# Sequence changes in an antibody Fv against a PilZ domain-containing protein

The target is a PilZ domain-containing protein from Legionellales: MNGGVMTEKPQLINCSFPNEASLYMAYMPFVKGGGLFIRTQHVYSLGQSLELSVKLLNENEPYLVTGKIVWITPKGAQGNKPPGVGIQFTGENSRYLCNKIETYLAGMLKSCQVTDTI

The starting Fv, numbered sequentially along each chain: VH: QVQLQQSGPRLVRPSQTLSLTCAISGDSITRRFALWSWIRQSPSRGLEWLGRTYYTSEWKNDYAVSVKSRITVNPDTSRNQFTLQLNSVTPEDTALYYCARALFQPGSGSTTFDYWGQGTLVTVSS VL: QSALTQPASVSGSPGQSITISCTGTSSDVGKYGAVSWYQQHPDKAPKVLLYENSKRPSGVSSRFSGSKSGNTASLTISGLQAEDQADYHCSSLFAIRGPVFGGGTKLTVL

Predicted structure:
Amino acid sequence: MNGGVMTEKPQLINCSFPNEASLYMAYMPFVKGGGLFIRTQHVYSLGQSLELSVKLLNENEPYLVTGKIVWITPKGAQGNKPPGVGIQFTGENSRYLCNKIETYLAGMLKSCQVTDTI
Amino acid sequence: QVQLQQSGPRLVRPSQTLSLTCAISGDSITRRFALWSWIRQSPSRGLEWLGRTYYTSEWKNDYAVSVKSRITVNPDTSRNQFTLQLNSVTPEDTALYYCARALFQPGSGSTTFDYWGQGTLVTVSS
Amino acid sequence: QSALTQPASVSGSPGQSITISCTGTSSDVGKYGAVSWYQQHPDKAPKVLLYENSKRPSGVSSRFSGSKSGNTASLTISGLQAEDQADYHCSSLFAIRGPVFGGGTKLTVL
């Protein structure tokens, strides 16, 4: 998998979501702990760990969270999808960031920690 | 090629439980971003999404508000299938029931129902 | 209640273009929503025609095109053919409590 040509991969990905719509489109509620799709032309590997610096709306300070690549949309993907990577939040800060995102998107997405009550 | 094959009884009495099965071939029920869904169709209400199950390292469910108190969707990983149970049915539950795969599209916030079962007409009457 | 509004029926003659509308809200069709379109022939399951407003899956004719303006999505079928006679459904991602569908449009080819 990593035996071919290595492309540049940043240790830290900076991303910013200045409004609810951009955050909504990037948010991945269907991964454990939540995640974000980040548009990029950099090449990453599935399972690769990295750090995210996530700036939400008009907050002054970004959220730092570790993440793992769980999805890749390559250049030229079927359906003219923008290239990028889906990053699952990992580590102890994942729950906090997921809850902050859910708060901004209140009423549109279920809580990252909500499971069906039987 | 993904195929969804439905099975289950076509006649159910009022107050009983409607139970249908959807068997998956050509894909895994644990496929990332696949939302295994039940949809029904009637002349009066058209297509109506009922609920889904999906895997994130644990199984999760979402249900339509209109049926949330009566519905259960269960995965069966060993048989690569999922079931619909709808309790306490009335004649208003008479409909053509479909299972479908919805794929979540990272980066667009969208899902698409790209594969559908053949449909099962369920009649609820005494 | 975030049902999407479609005309109940539309008709056209072979070779014409027709457009089917799907109107909702900003959260199901507009800024937040991506619309899919499904074709359903009698006694058949629906089949995806378009996703993400205008993208065609492999094998779908370029005669089917999609657009979105404000809270209204549109499906356009150009060069109408007899085989296009079917029901057409729109669906929106992430309505508040899950996917929602329009009421459906019966297309009659005259």

All complexes are computer models, and the outcomes drawn from them are predictions rather than measurements.

## Round 1

Light G33I replaces a CDR-L1 glycine that has no steady contact with the target. The variant scores above the starting design and becomes the parent sequence. In a shifted pose, light I33 grazes target Y24, light Y32 leaves that tyrosine, and light F94 gains target C112. The benefit may come from repositioning, since the isoleucine itself touches little.

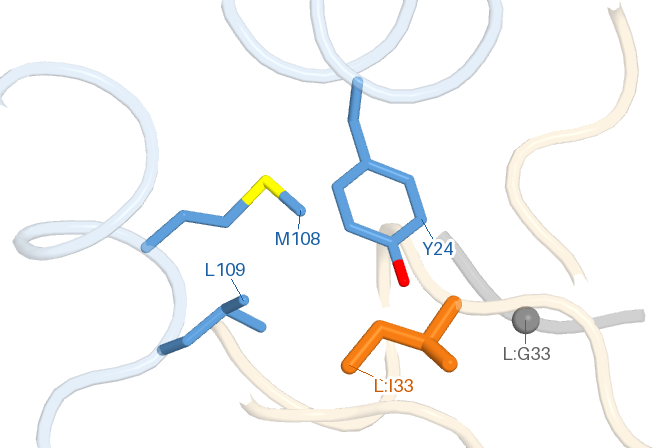
Light G33I near target Y24, M108 and L109, with the old side chain gray, the new one orange and target residues blue. The close-ups each come from a single predicted structure, whose polar contacts are dashed; the text follows the consensus of the predictions, so the two can differ.

## Round 2

Heavy G107V changes a CDR-H3 glycine that brushes target M25 and F37. Predicted affinity decreases sharply, and the parent sequence stays. No reliable pose emerges, perhaps because the loop needs a backbone shape that glycine adopts more easily than branched valine.

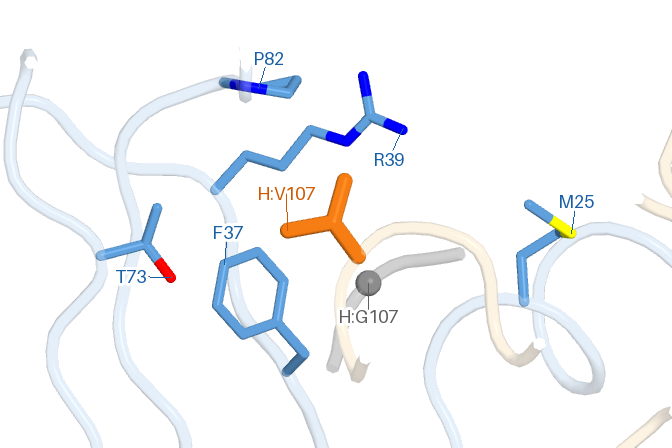
Heavy G107V near target M25, F37 and R39.

## Round 3

Light A95I enlarges a CDR-L3 residue in marginal contact with target L109. The variant ranks much lower and is dropped. Light I95 rests against target Y24 and P29, but the pose moves: heavy F104 loses target P29 and light F94 loses target C112. The new packing apparently comes at the expense of existing contacts.

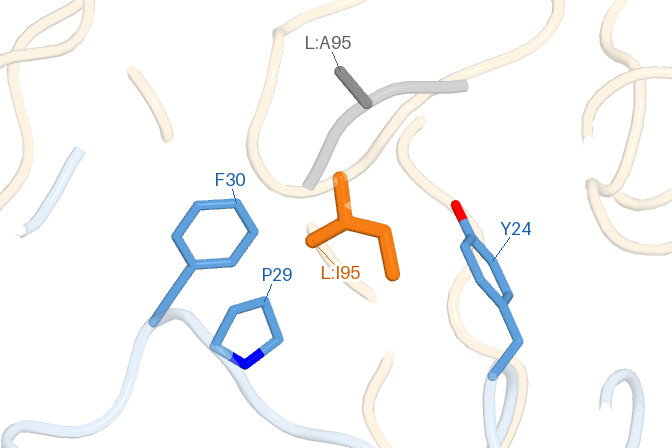
Light A95I near target Y24, P29 and F30, with the old binder overlaid on the new pose.

## Round 4

Heavy E58D, P106A and G109R accompany light F94Y. Beforehand, heavy E58 grazes target K32, heavy P106 lies against target M28, F37 and W71, and the heavy G109 backbone hydrogen-bonds to target Y24 and M25. Light F94 contacts target L109 and C112.

The combination scores far below the parent sequence and is discarded. With no dependable pose, the cause is uncertain, though altering both a proline and a glycine may reshape CDR-H3.

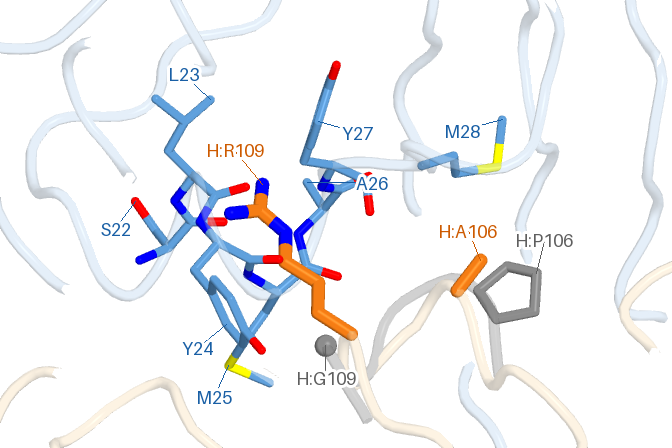
Heavy G109R and P106A, overlaid on the earlier pose, near target Y24, M25 and M28.

## Round 5

Heavy G107K replaces the glycine beside target M25 and F37, while light I96T alters a CDR-L3 residue packed against target E102 and L105. A large decrease in predicted affinity follows, and neither change is kept. The binder cannot be placed with confidence. Losing the glycine, weakening the hydrophobic contact, or both could be responsible.

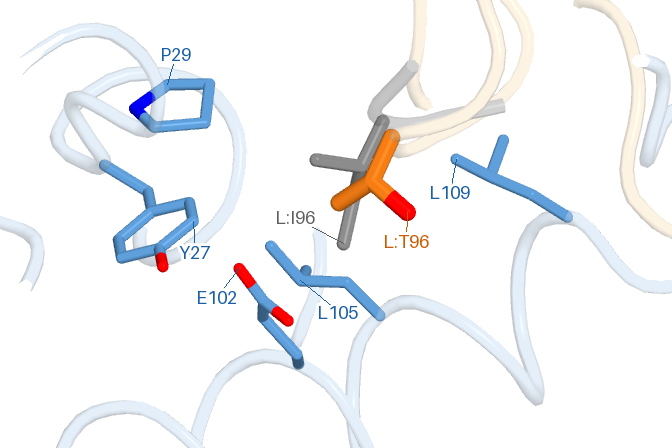
Light I96T, overlaid on the earlier pose, near target E102, L105 and L109.

## Round 6

Heavy S57G in CDR-H2 is paired with light A95I. The old residues lightly touch target K32 and L109, respectively. The pair ranks higher and enters the parent sequence. Light I95 packs against target Y24, P29 and F30, while heavy G57 makes no steady contact. Only the glycine distinguishes this variant from round 3, so it may help accommodate the isoleucine, although the contacts do not show how.

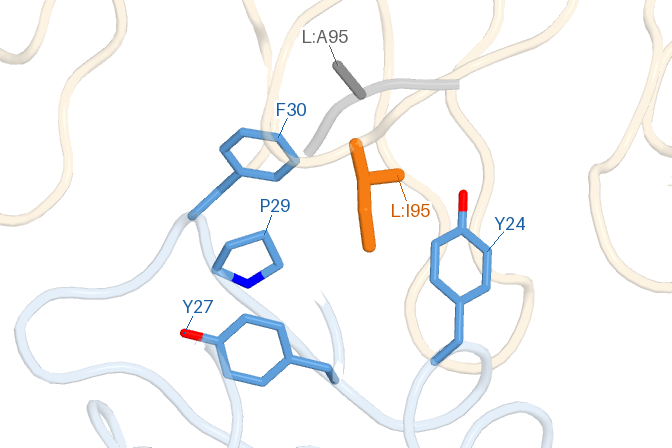
Light A95I near target Y24, P29 and F30, with the old binder overlaid on the new pose.

## Round 7

Heavy T56A joins light Y32M, I33Y and L93I. In the parent sequence, heavy T56 contacts target F30, V31 and K32, light Y32 meets target A21, light I33 has no steady partner, and light L93 forms a backbone hydrogen bond to target Y24.

The variant scores far below the parent sequence, which stands. Light Y33 packs against target Y24, but heavy A56 loses target K32 and light M32 disengages. The shifted light chain also gives up contacts with target P29, L109 and C112. These losses plausibly outweigh the aromatic contact.

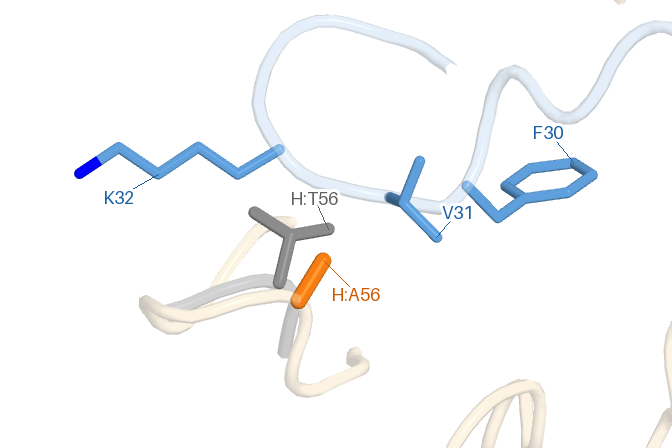
Heavy T56A near target F30, V31 and K32.

## Round 8

Heavy R32Q and S108A are combined with light F94P and I96L. Heavy R32 lies against target V70, and heavy S108 skims target M25. Light F94 contacts target L109 and C112, and light I96 contacts target L105 and L109.

Predicted affinity increases, and all four changes carry forward. Light L96 packs against target E102 and L105, while the other new residues make only glancing contacts. Heavy E58 gains a salt bridge with target K32 and light Y32 reaches target E20, although light L93 loses its hydrogen bond. Proline may stiffen CDR-L3 favorably, but no single change can be credited.

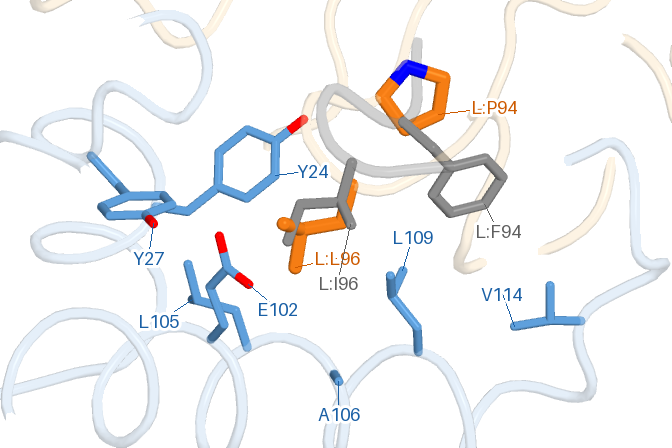
Light I96L and F94P near target Y24, E102, L105 and L109.

## Round 9

Heavy G107F puts an aromatic ring where glycine grazes target M25 and F37. It ranks lower than the parent sequence and is not retained. The ring packs against target M25, F37, R39 and P82, but the pose shifts and light Y32 loses target E20. Since the smaller valine is also unfavorable, glycine's backbone freedom probably matters more here than added packing.

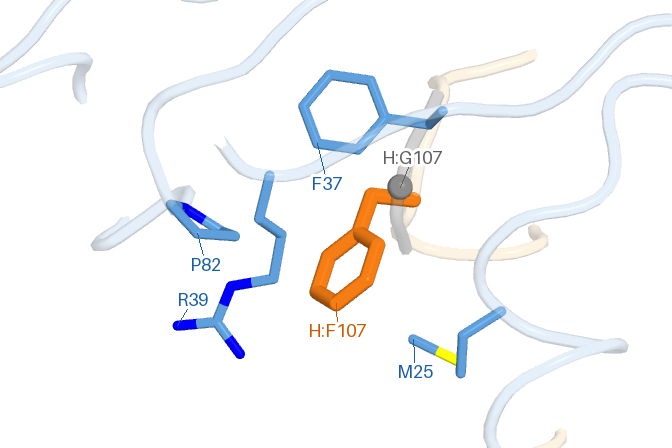
Heavy G107F near target M25, F37, R39 and P82.

## Round 10

Heavy Y54T changes a CDR-H2 contact with target F30, and heavy P106V changes the proline against target M28, F37 and W71. Predicted affinity decreases steeply, so the parent sequence remains. Heavy T54 still meets target F30, but heavy V106 keeps only target F37. The shifted pose gains hydrogen bonds elsewhere while separating heavy R52 from target F30. Poorer coverage of this hydrophobic patch is a likely cause.

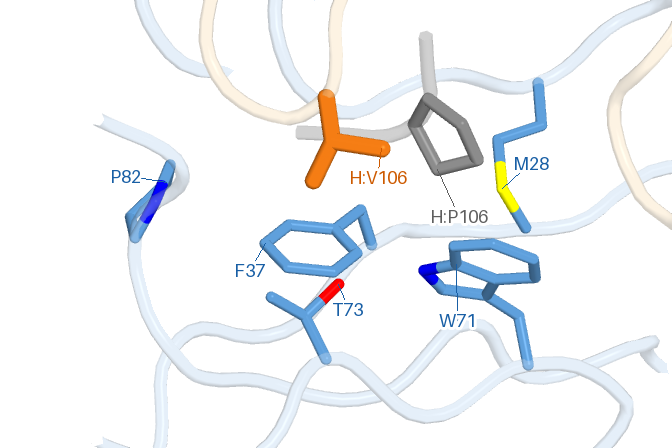
Heavy P106V near target M28, F37 and W71.

## Round 11

Heavy F33D, R52F and G109Y come with light L96Y. Heavy F33 in CDR-H1 covers target M28, F30, V31 and W71, heavy R52 contacts target F30, and heavy G109 brushes target Y24 and M25. Light L96 sits against target E102 and L105.

Ranking far lower, the variant is set aside. It yields no trustworthy pose. Placing aspartate against a hydrophobic surface is one plausible cost, as is crowding by the tyrosines.

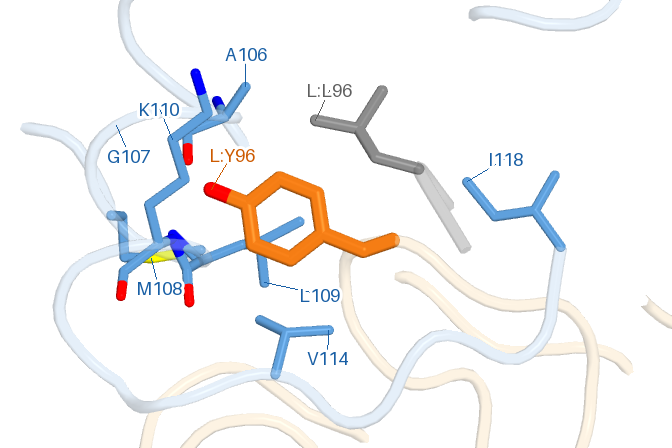
Light L96Y, overlaid on the earlier pose, near target A106, M108 and L109.

## Round 12

The changes are heavy Y54F and F104L with light S27R and Y32T. Heavy Y54 touches target F30, and heavy F104 spans target M28, P29 and F30. In CDR-L1, light S27 meets target L109, and light Y32 covers target E20, A21 and Y24.

This set scores far below the parent sequence and is dropped. Its pose is unresolved, but removing aromatic rings from both chains may sacrifice too much packing.

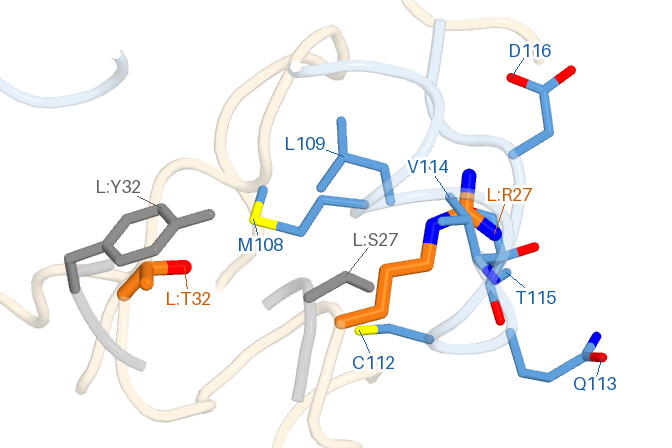
Light Y32T and S27R, overlaid on the earlier pose, near target M108, L109 and C112.

## Round 13

Light L96E introduces a charge where leucine packs against target E102 and L105. Predicted affinity decreases greatly, and leucine is retained. In the shifted pose, the glutamate only skims target G107, L109 and T115, and light I95 loses its backbone hydrogen bond to target Y24. Lost hydrophobic packing and repulsion from target E102 are likely explanations.

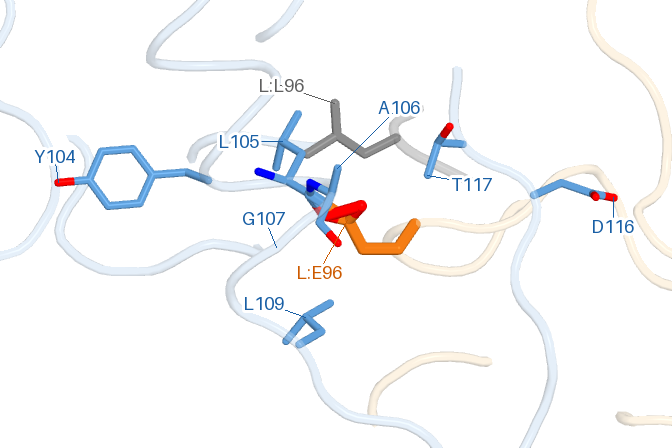
Light L96E near target L105, G107 and L109, with the old binder overlaid on the new pose.

## Round 14

Heavy Y54F, F104Y and P106Y are tested with light R97N. The three heavy residues together cover target M28, P29, F30, F37 and W71, whereas light R97 has no steady contact. The variant ranks much lower, leaving the parent sequence in place. No convincing pose is found; the larger side chains in CDR-H3 may overfill a closely fitted surface.

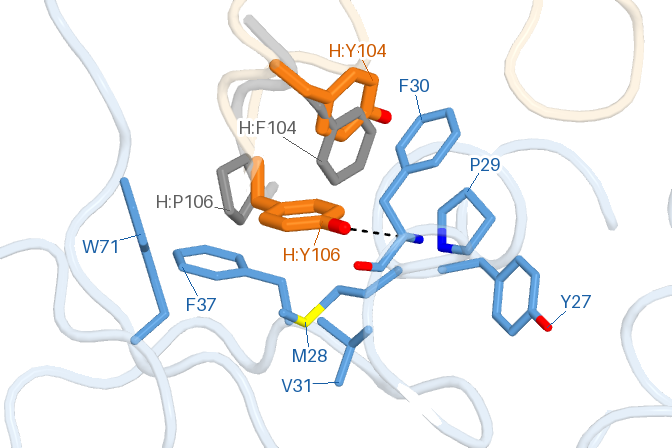
Heavy P106Y and F104Y near target M28, F30, F37 and W71.

## Round 15

Heavy F104L accompanies light S26Y, P94T and R97W. Heavy F104 lies along target M28, P29 and F30, light S26 contacts target C112, light P94 grazes target Y24, and light R97 lacks a steady partner. The changes bring a large decrease in predicted affinity and are discarded. The pose is uncertain, though losing the phenylalanine ring or the proline's constraint could contribute.

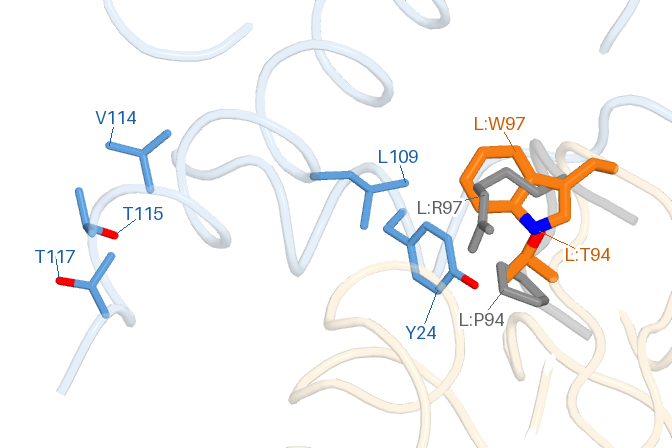
Light R97W and P94T near target Y24, L109 and V114.

## Round 16

Light V100L lengthens a CDR-L3 residue with no steady target contact. Predicted affinity is essentially unchanged, and the parent sequence keeps valine. Leucine makes no steady contact either, which probably explains why this conservative change is tolerated.

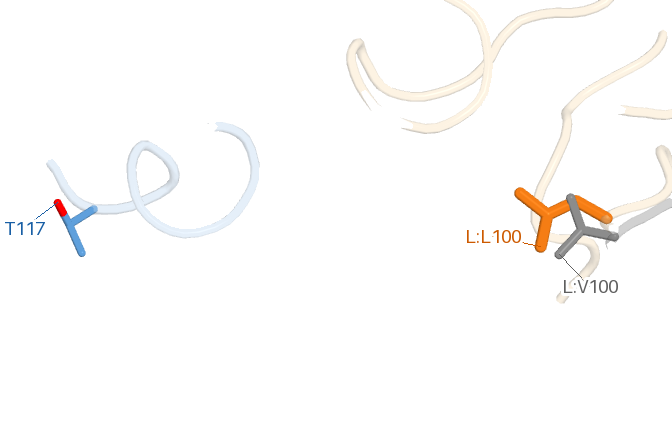
Light V100L with target T117.

## Round 17

Heavy P106G is combined with light S27R, I95F and R97P. Heavy P106 contacts target M28, F37 and W71, and light S27 meets target L109. Light I95 packs against target Y24, Y27 and P29, with a backbone hydrogen bond to the first, while light R97 has no steady contact.

The variant scores far below the parent sequence and is not kept. No pose is well supported. Removing a proline from CDR-H3 while adding one to CDR-L3 may distort both loops.

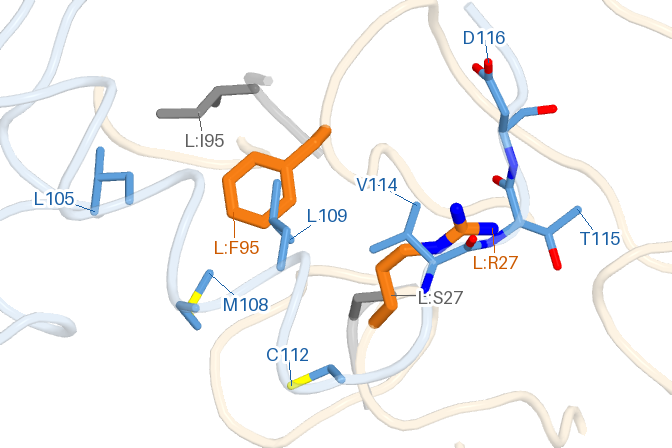
Light I95F and S27R, overlaid on the earlier pose, near target L105, L109 and C112.

## Final design and target preferences

The best design comes from round 8 and ranks far higher than the start, with a confidently modeled interface. It carries heavy R32Q, S57G and S108A and light G33I, F94P, A95I and I96L.

Final sequence: VH: QVQLQQSGPRLVRPSQTLSLTCAISGDSITRQFALWSWIRQSPSRGLEWLGRTYYTGEWKNDYAVSVKSRITVNPDTSRNQFTLQLNSVTPEDTALYYCARALFQPGAGSTTFDYWGQGTLVTVSS VL: QSALTQPASVSGSPGQSITISCTGTSSDVGKYIAVSWYQQHPDKAPKVLLYENSKRPSGVSSRFSGSKSGNTASLTISGLQAEDQADYHCSSLPILRGPVFGGGTKLTVL

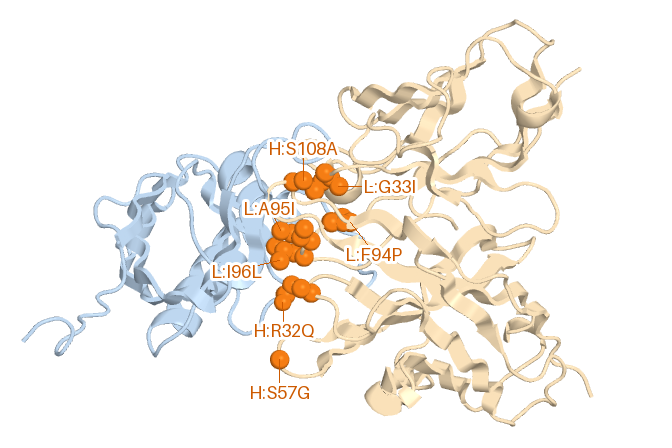
The final complex, with the target pale blue, the binder pale orange and side chains that differ from the start as orange spheres.

The predictions favor close hydrophobic coverage of target M28 to V31, F37 and W71. Aromatic heavy F33 and F104 and compact heavy P106 supply it, with heavy L35, R52 and Y54 surrounding target F30. At the edges, acidic heavy E58 pairs with target K32, and light K55 hydrogen-bonds to the target G79 backbone.

On the light chain, the favored design places aromatic Y32 and aliphatic I33 and I95 against target Y24, with light I95 beneficial only alongside heavy G57. Light position 96 suits an aliphatic side chain facing target E102 and L105.

The predictions argue against replacing glycine at heavy 107 or placing an acid at light 96. They also favor leaving heavy F33, Y54, F104, P106 and G109 and light Y32 intact, although that evidence comes only from combined changes.